The target was acyl-ACP thioesterase from an Alphaproteobacteria bacterium.

Target sequence: METLIRPHAVKIFECDRKKRLRLRCLFNLFQDAADEHADALGVGYDFCLSRGIGWVGANYHLKINRLPRWRESFSLSTWASGKTAVSGIREFKAETPDGEVLFCASSQWALIDLVKGRPVSVAKNLTDYVLRAERAIDTAFPALPLPERVDAATEFPVRCDDIDINDHVNNAVYPLWALEGLPRGYADDRDVAEMEIAFKRPARIDDKIAVFTQIDGPTTLHRIAAPDKSTDFARVRIRWKAGG

Starting minibinder: MSLNEKIRAIKAKYNKKFAKLYAEEAPAAAVFDRLMARLSKLEEAAGGPVSENMPEVKEIAAGLAEFDKKEQKFIKRYFALQKRMENEIEEVQK

A model of the two together, with the target as the first chain:
Amino acid sequence: METLIRPHAVKIFECDRKKRLRLRCLFNLFQDAADEHADALGVGYDFCLSRGIGWVGANYHLKINRLPRWRESFSLSTWASGKTAVSGIREFKAETPDGEVLFCASSQWALIDLVKGRPVSVAKNLTDYVLRAERAIDTAFPALPLPERVDAATEFPVRCDDIDINDHVNNAVYPLWALEGLPRGYADDRDVAEMEIAFKRPARIDDKIAVFTQIDGPTTLHRIAAPDKSTDFARVRIRWKAGG
Amino acid sequence: MSLNEKIRAIKAKYNKKFAKLYAEEAPAAAVFDRLMARLSKLEEAAGGPVSENMPEVKEIAAGLAEFDKKEQKFIKRYFALQKRMENEIEEVQK
């Protein structure tokens, strides 16, 4: 199965206060679709666990034309577009029944030995899975800059509910944390047009989180780190557009 | 060249280096597999665990310890290579 396609109707608990799919749920949908498709390709969670290895997200690049509203139906497509010695590339595309593209993303993933915490070869471990070369976003996943100026900052602990089945903070949480670094009301009249994420070290239950944010017109840079900046957990760049 | 094209060229160069690094480890992985197969045969023949004092078991244990040393060196080389790639990418983005 080259492409997995899943229908979805936006549920009430998935909505933000604007009655649109919240970003955390958008990334959860990506993770769930990716897991199902990887399983269908024979390289899913159970296959990896049986070999003592696991997938770790390294990057996302997300483009949003618009977020679907409460009760709106759409199809989410996902496929693997590449593999190298060190990474797998996965694409996502969300479309209405009429063919309107709601949002799309490209993502980069690493494969690790779960016991030793060391990287393993993606190409050598995934010799038989099907690729579709089309890119949802033509990105090479550039390095994300650190803020050179801190225009806003906040601190908070990791919450118990942030921890997922991998015993680390779920990757879908980091976009939410980036938004916590903004001044109150910043997003009231703005929508996310693009979001780029680089995951660094996974945060754990005992970590304290600080978000350091630089605001440059329609662009915000977010450093998600320990408060003393000893450890980076993620870097996020957001391009904003006027809200609808 | 666009920035994406420059980054892809750097990643392609390092992909070859990473592939070579993994290929260099492959003989050690094969030795590891043979040592584990030998141990499994000893355990099957004994109908259970074997004494660590057996000369062949001691030889297997020494081989596994040597594999672990090679594994630690691989990890250091991997992350050094990754850091060099990241530095080159950052440089072309300046």

Every structure and outcome here was predicted by computation, and none was measured.

## Candidate 1: K11E

Under K11E, predicted affinity hardly moved from that of the starting design, our template. Lys11, in the binder's first helix, had hydrogen-bonded to the backbone of target Ala140. Glutamate only grazed Ala140 and Gln108, so that bond seemed dispensable.

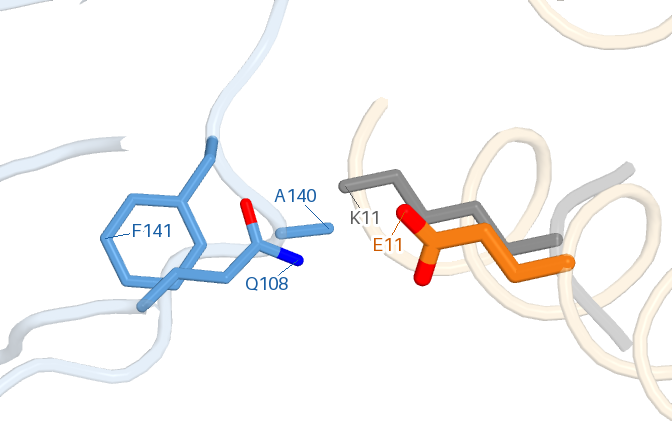
K11E beside target Gln108, Ala140 and Phe141, with the old side chain gray, the new one orange and target residues blue. Only one of the repeated predictions is pictured each time, with dashes for its possible hydrogen bonds; a bond that most other predictions lack is treated as absent in the text.

## Candidate 2: A23Q

The computed affinity conferred by A23Q roughly equaled the template's. Neither alanine nor the longer glutamine made lasting contact with the target from this first-helix position.

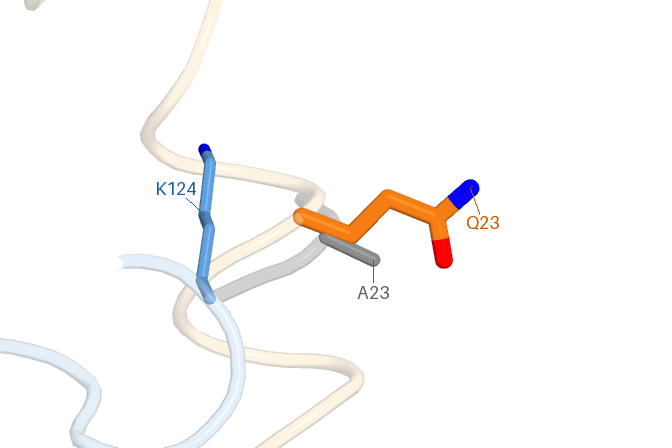
A23Q with target Lys124.

## Candidate 3: Y78F

Following Y78F, modelled affinity was maintained. In the binder's second helix, either ring rested against target Val86 and Pro119, suggesting that the hydroxyl added little to this nonpolar contact.

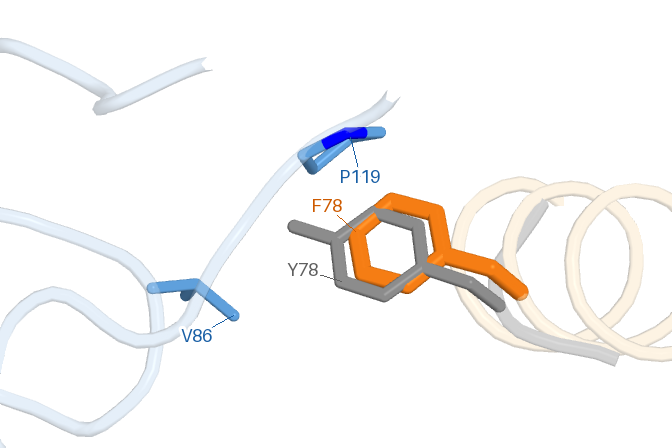
Y78F with target Val86 and Pro119.

## Candidate 4: V31I and Y78F

Computationally, the binder carrying V31I and Y78F bound comparably to the template. Position 31 had no stable target contact with either side chain, and Phe78 again met target Val86 and Pro119.

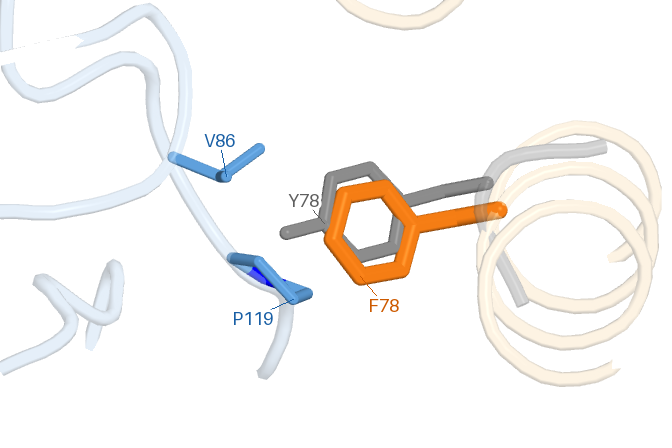
Y78F shown with target Val86 and Pro119.

## Candidate 5: N4L and E71D

The N4L and E71D variant was predicted to bind less avidly than the template. Binder Asn4 had hydrogen-bonded to the backbone of target Asp138 and Ala140, which a leucine side chain cannot do. The binder adopted another pose, with Leu4 disengaged and Asp71 bonding to target Thr84 and Gln108, whereas Glu71 had paired with target Arg118.

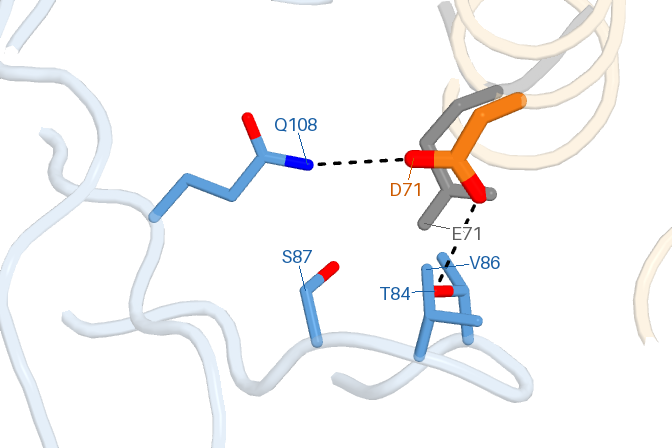
E71D with target Thr84, Val86, Ser87 and Gln108, the old binder laid onto the new pose.

## Candidate 6: A19L and F79I

Under A19L and F79I, predicted affinity fell sharply, and the binder could not be placed reliably. Its Ala19 had brushed target Ala85, and its Phe79 had lain against target Pro119. Crowding by leucine or loss of the flat ring might have been responsible, but the edits were never separated.

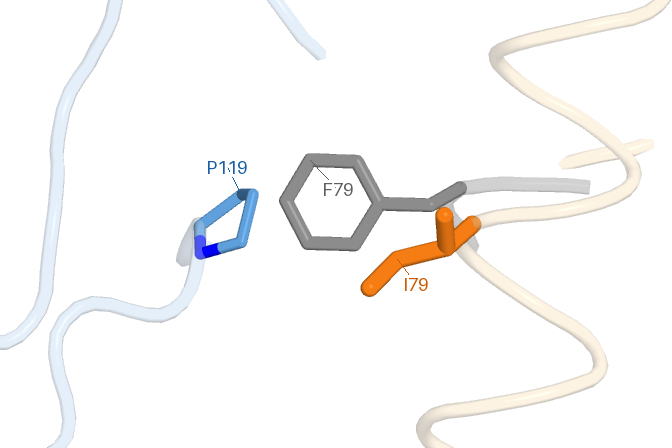
F79I with target Pro119, the variant laid onto the earlier pose.

## Candidate 7: N15T

The computed affinity conferred by N15T trailed the template's by a wide margin. Binder Asn15 had touched target Thr84 and hydrogen-bonded to the backbone of Ala85. Threonine, shorter and branched, merely leaned on Ala85, probably unable to make that bond. Binder Tyr78 also lost contact with target Val86.

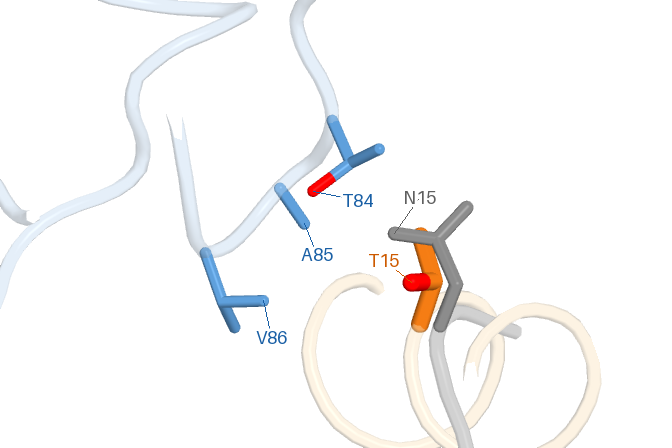
N15T with target Thr84, Ala85 and Val86.

## Candidate 8: F67E and Q93V

Following F67E and Q93V, modelled affinity decreased steeply, and no dependable pose emerged. Binder Phe67 had only skimmed target Lys116, while Gln93 had contacted target Pro142 and Ala143 and bonded to the latter's backbone. Valine lacks that polar reach, though either edit could have done the damage.

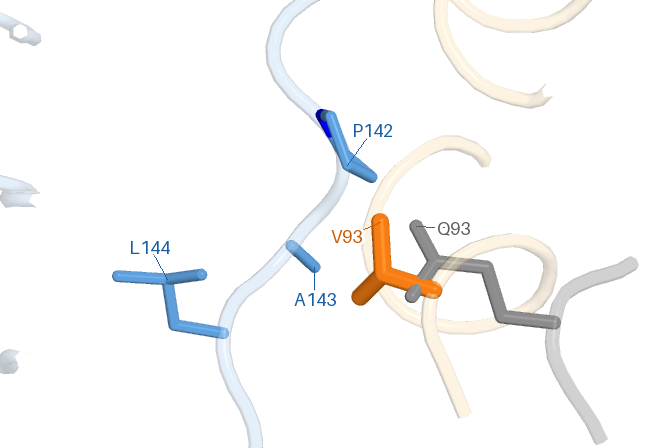
Q93V with target Pro142, Ala143 and Leu144, the variant laid onto the earlier pose.

## Candidate 9: R8V

Computationally, the binder carrying R8V bound far less favorably than the template, with its placement uncertain. Binder Arg8 had formed a salt bridge with target Asp138, bonded to the backbone of Thr139 and lain against Ala140. These interactions apparently outweighed any repulsion from nearby target Arg135, and a short, nonpolar valine could not replace them.

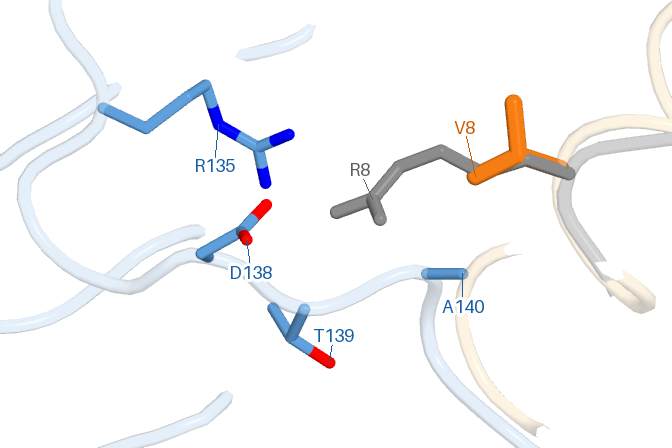
R8V with target Arg135, Asp138, Thr139 and Ala140.

## Candidate 10: N15D

The N15D variant was expected to bind more avidly, and it became the template. Aspartate, similar in shape to asparagine, kept the contact with target Thr84 and the bond to the Ala85 backbone. The unchanged contacts did not explain the gain, though a carboxylate may accept that hydrogen bond more strongly.

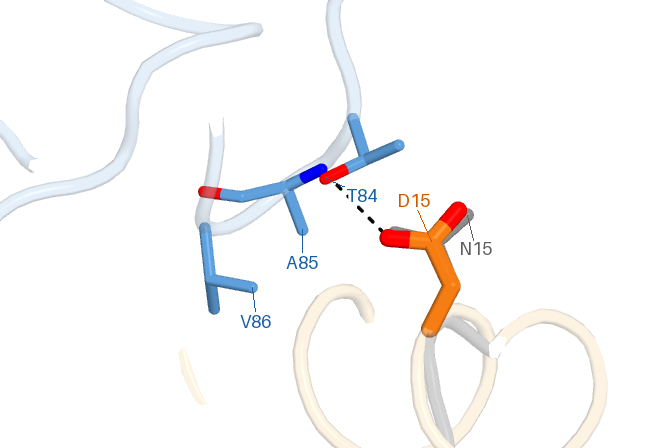
N15D with target Thr84, Ala85 and Val86.

## Candidate 11: Y22F and A23D

Under Y22F and A23D, predicted affinity moved upward, and both edits entered the template. Binder Phe22 gave up tyrosine's bonds to the backbone of target Pro119 and Val120, but still packed there and against Ser121. It also reached target Ala85 and made a backbone hydrogen bond with Lys124.

Binder Asp23 formed a salt bridge with that lysine, which alanine had only grazed, and Asp15 gained a bond to target Thr84. The new charge pair plausibly helped, but neither edit was tried alone.

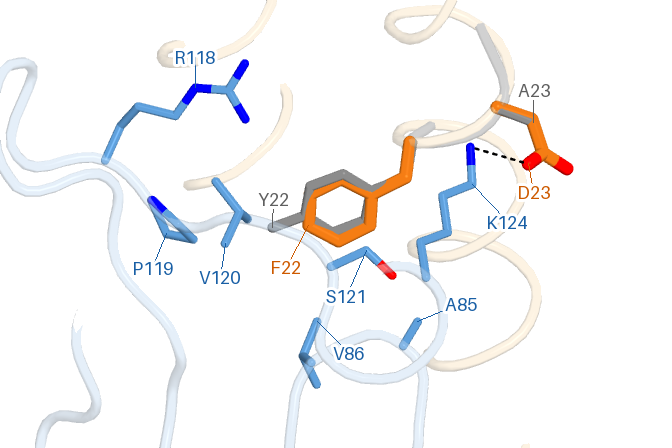
Y22F and A23D with target Ala85, Pro119, Val120, Ser121 and Lys124.

## Candidate 12: D15N and Y78F

The computed affinity conferred by D15N and Y78F about matched the template's. Binder Asn15 lost aspartate's bond to target Thr84 but retained the one to the Ala85 backbone, and Phe78 packed as tyrosine had. Aspartate's earlier advantage therefore seemed to depend on context, and the template kept Asp15 and Tyr78.

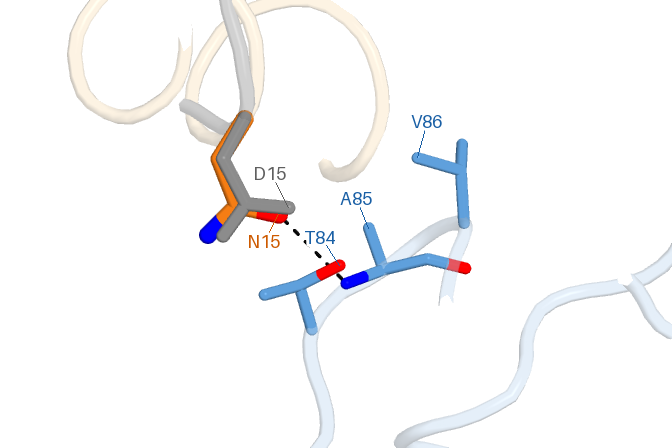
D15N with target Thr84, Ala85 and Val86.

## Candidate 13: I89W and Q93W

Following I89W and Q93W, modelled affinity dropped greatly. Binder position 89 still only brushed target Ala143. Trp93 met target Pro145, abandoning glutamine's contacts with Pro142 and Ala143, including the backbone bond. Elsewhere, binder Lys11 gained a bond to target Gln108 and Asp15 lost its bond to target Thr84. Losing Gln93 was a plausible cause, though again not an isolated one.

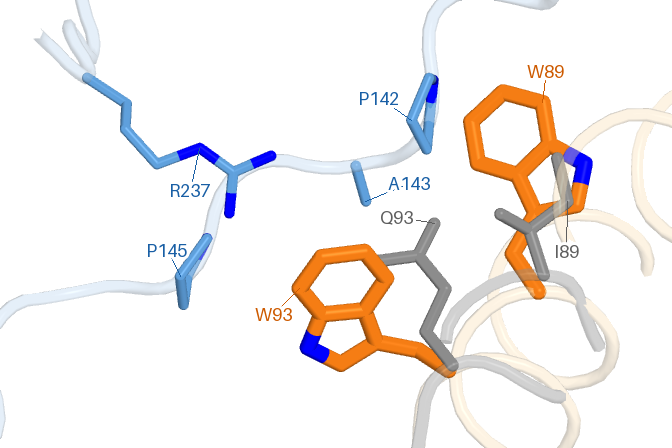
I89W and Q93W with target Pro142, Ala143, Pro145 and Arg237.

## Candidate 14: F18Y and E71D

Computationally, the binder carrying F18Y and E71D bound much like the template. Tyr18 preserved the packing on target Val86, and Asp71 the salt bridge to target Arg118. Binder Phe22 picked up target Val86 while Phe79 let go of Pro119. This tolerance of Asp71 cast suspicion on N4L in candidate 5, although the template had since changed.

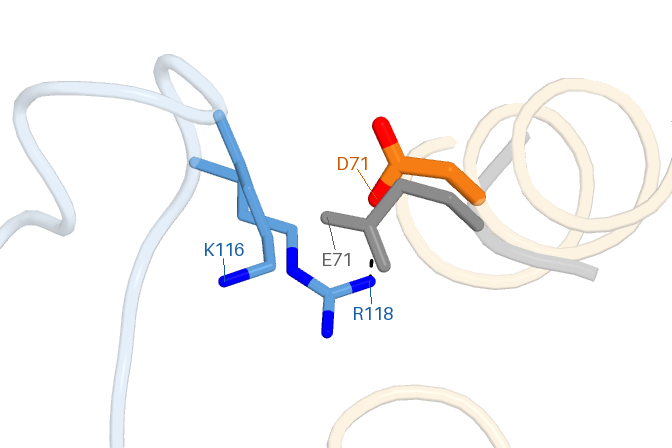
E71D with target Lys116 and Arg118.

## Candidate 15: E71N

The E71N variant was predicted to bind more avidly, and it became the template. Binder Asn71 traded the salt bridge with target Arg118 for hydrogen bonds to that arginine and to the backbone of Lys116. An amide can donate as well as accept, which may have suited this spot better than either acid.

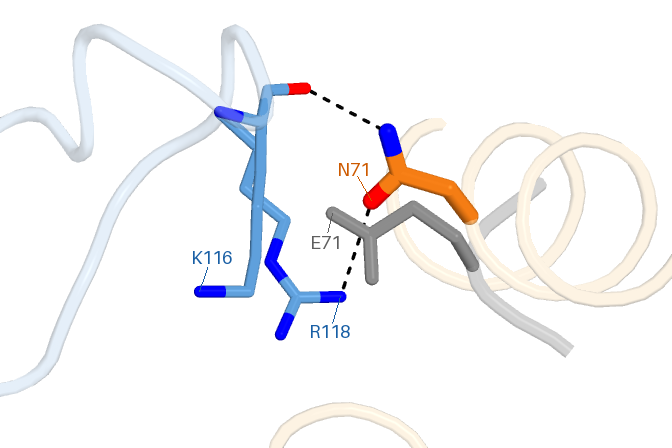
E71N with target Lys116 and Arg118.

## Candidate 16: A29D

Under A29D, predicted affinity stayed about level, so the edit was not kept. Binder Ala29 had skimmed target Lys116 and Arg118, whereas aspartate packed against the former and formed a salt bridge with the latter. Binder Glu25 already paired with that arginine, perhaps leaving little to gain.

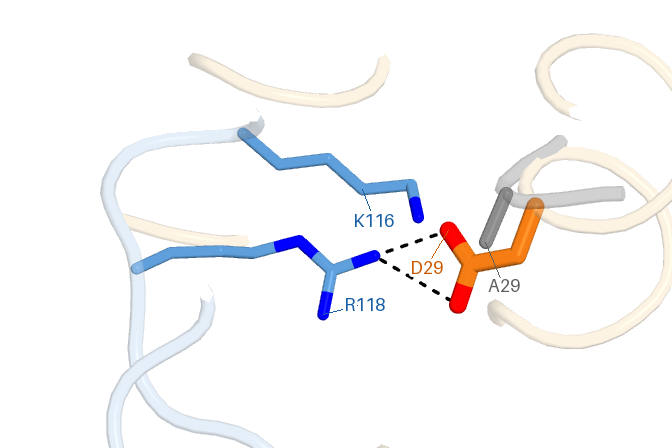
A29D with target Lys116 and Arg118.

## What this target wants

The best design was candidate 15, carrying N15D, Y22F, A23D and E71N. It was predicted to bind far better than the start, through a confidently modelled interface.

Its sequence: MSLNEKIRAIKAKYDKKFAKLFDEEAPAAAVFDRLMARLSKLEEAAGGPVSENMPEVKEIAAGLAEFDKKNQKFIKRYFALQKRMENEIEEVQK

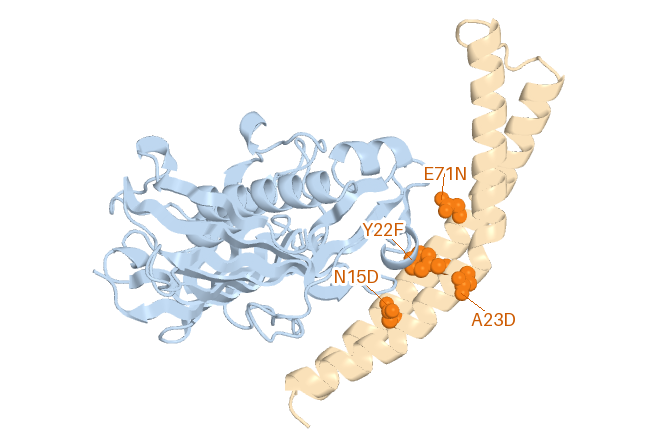
The whole final complex, with the target pale blue, the binder pale orange and side chains that differ from the start as orange spheres.

The predictions favored polar side chains able to reach the backbone of the target's loops. Binder Arg8 at target Asp138 and Thr139 had direct support, as did aspartate or asparagine at position 15, facing target Ala85. Binder Asn4 and Gln93 made similar bonds, though they were only changed in pairs.

Around target Val86 and Pro119, the favored design kept aromatic rings at binder positions 18, 22, 78 and 79, with hydroxyls optional at 18 and 78. It met target Lys124, Arg118 and Lys116 with binder Asp23, Glu25 and Asp33, respectively. Yet neutral asparagine was preferred at position 71, and another acid at 29 added nothing.

Above all, the predictions argued against short, branched replacements for binder Arg8 or residue 15. Less certainly, they discouraged hydrophobic substitutes for Asn4 and Gln93, and enlarging Ala19 while removing the Phe79 ring.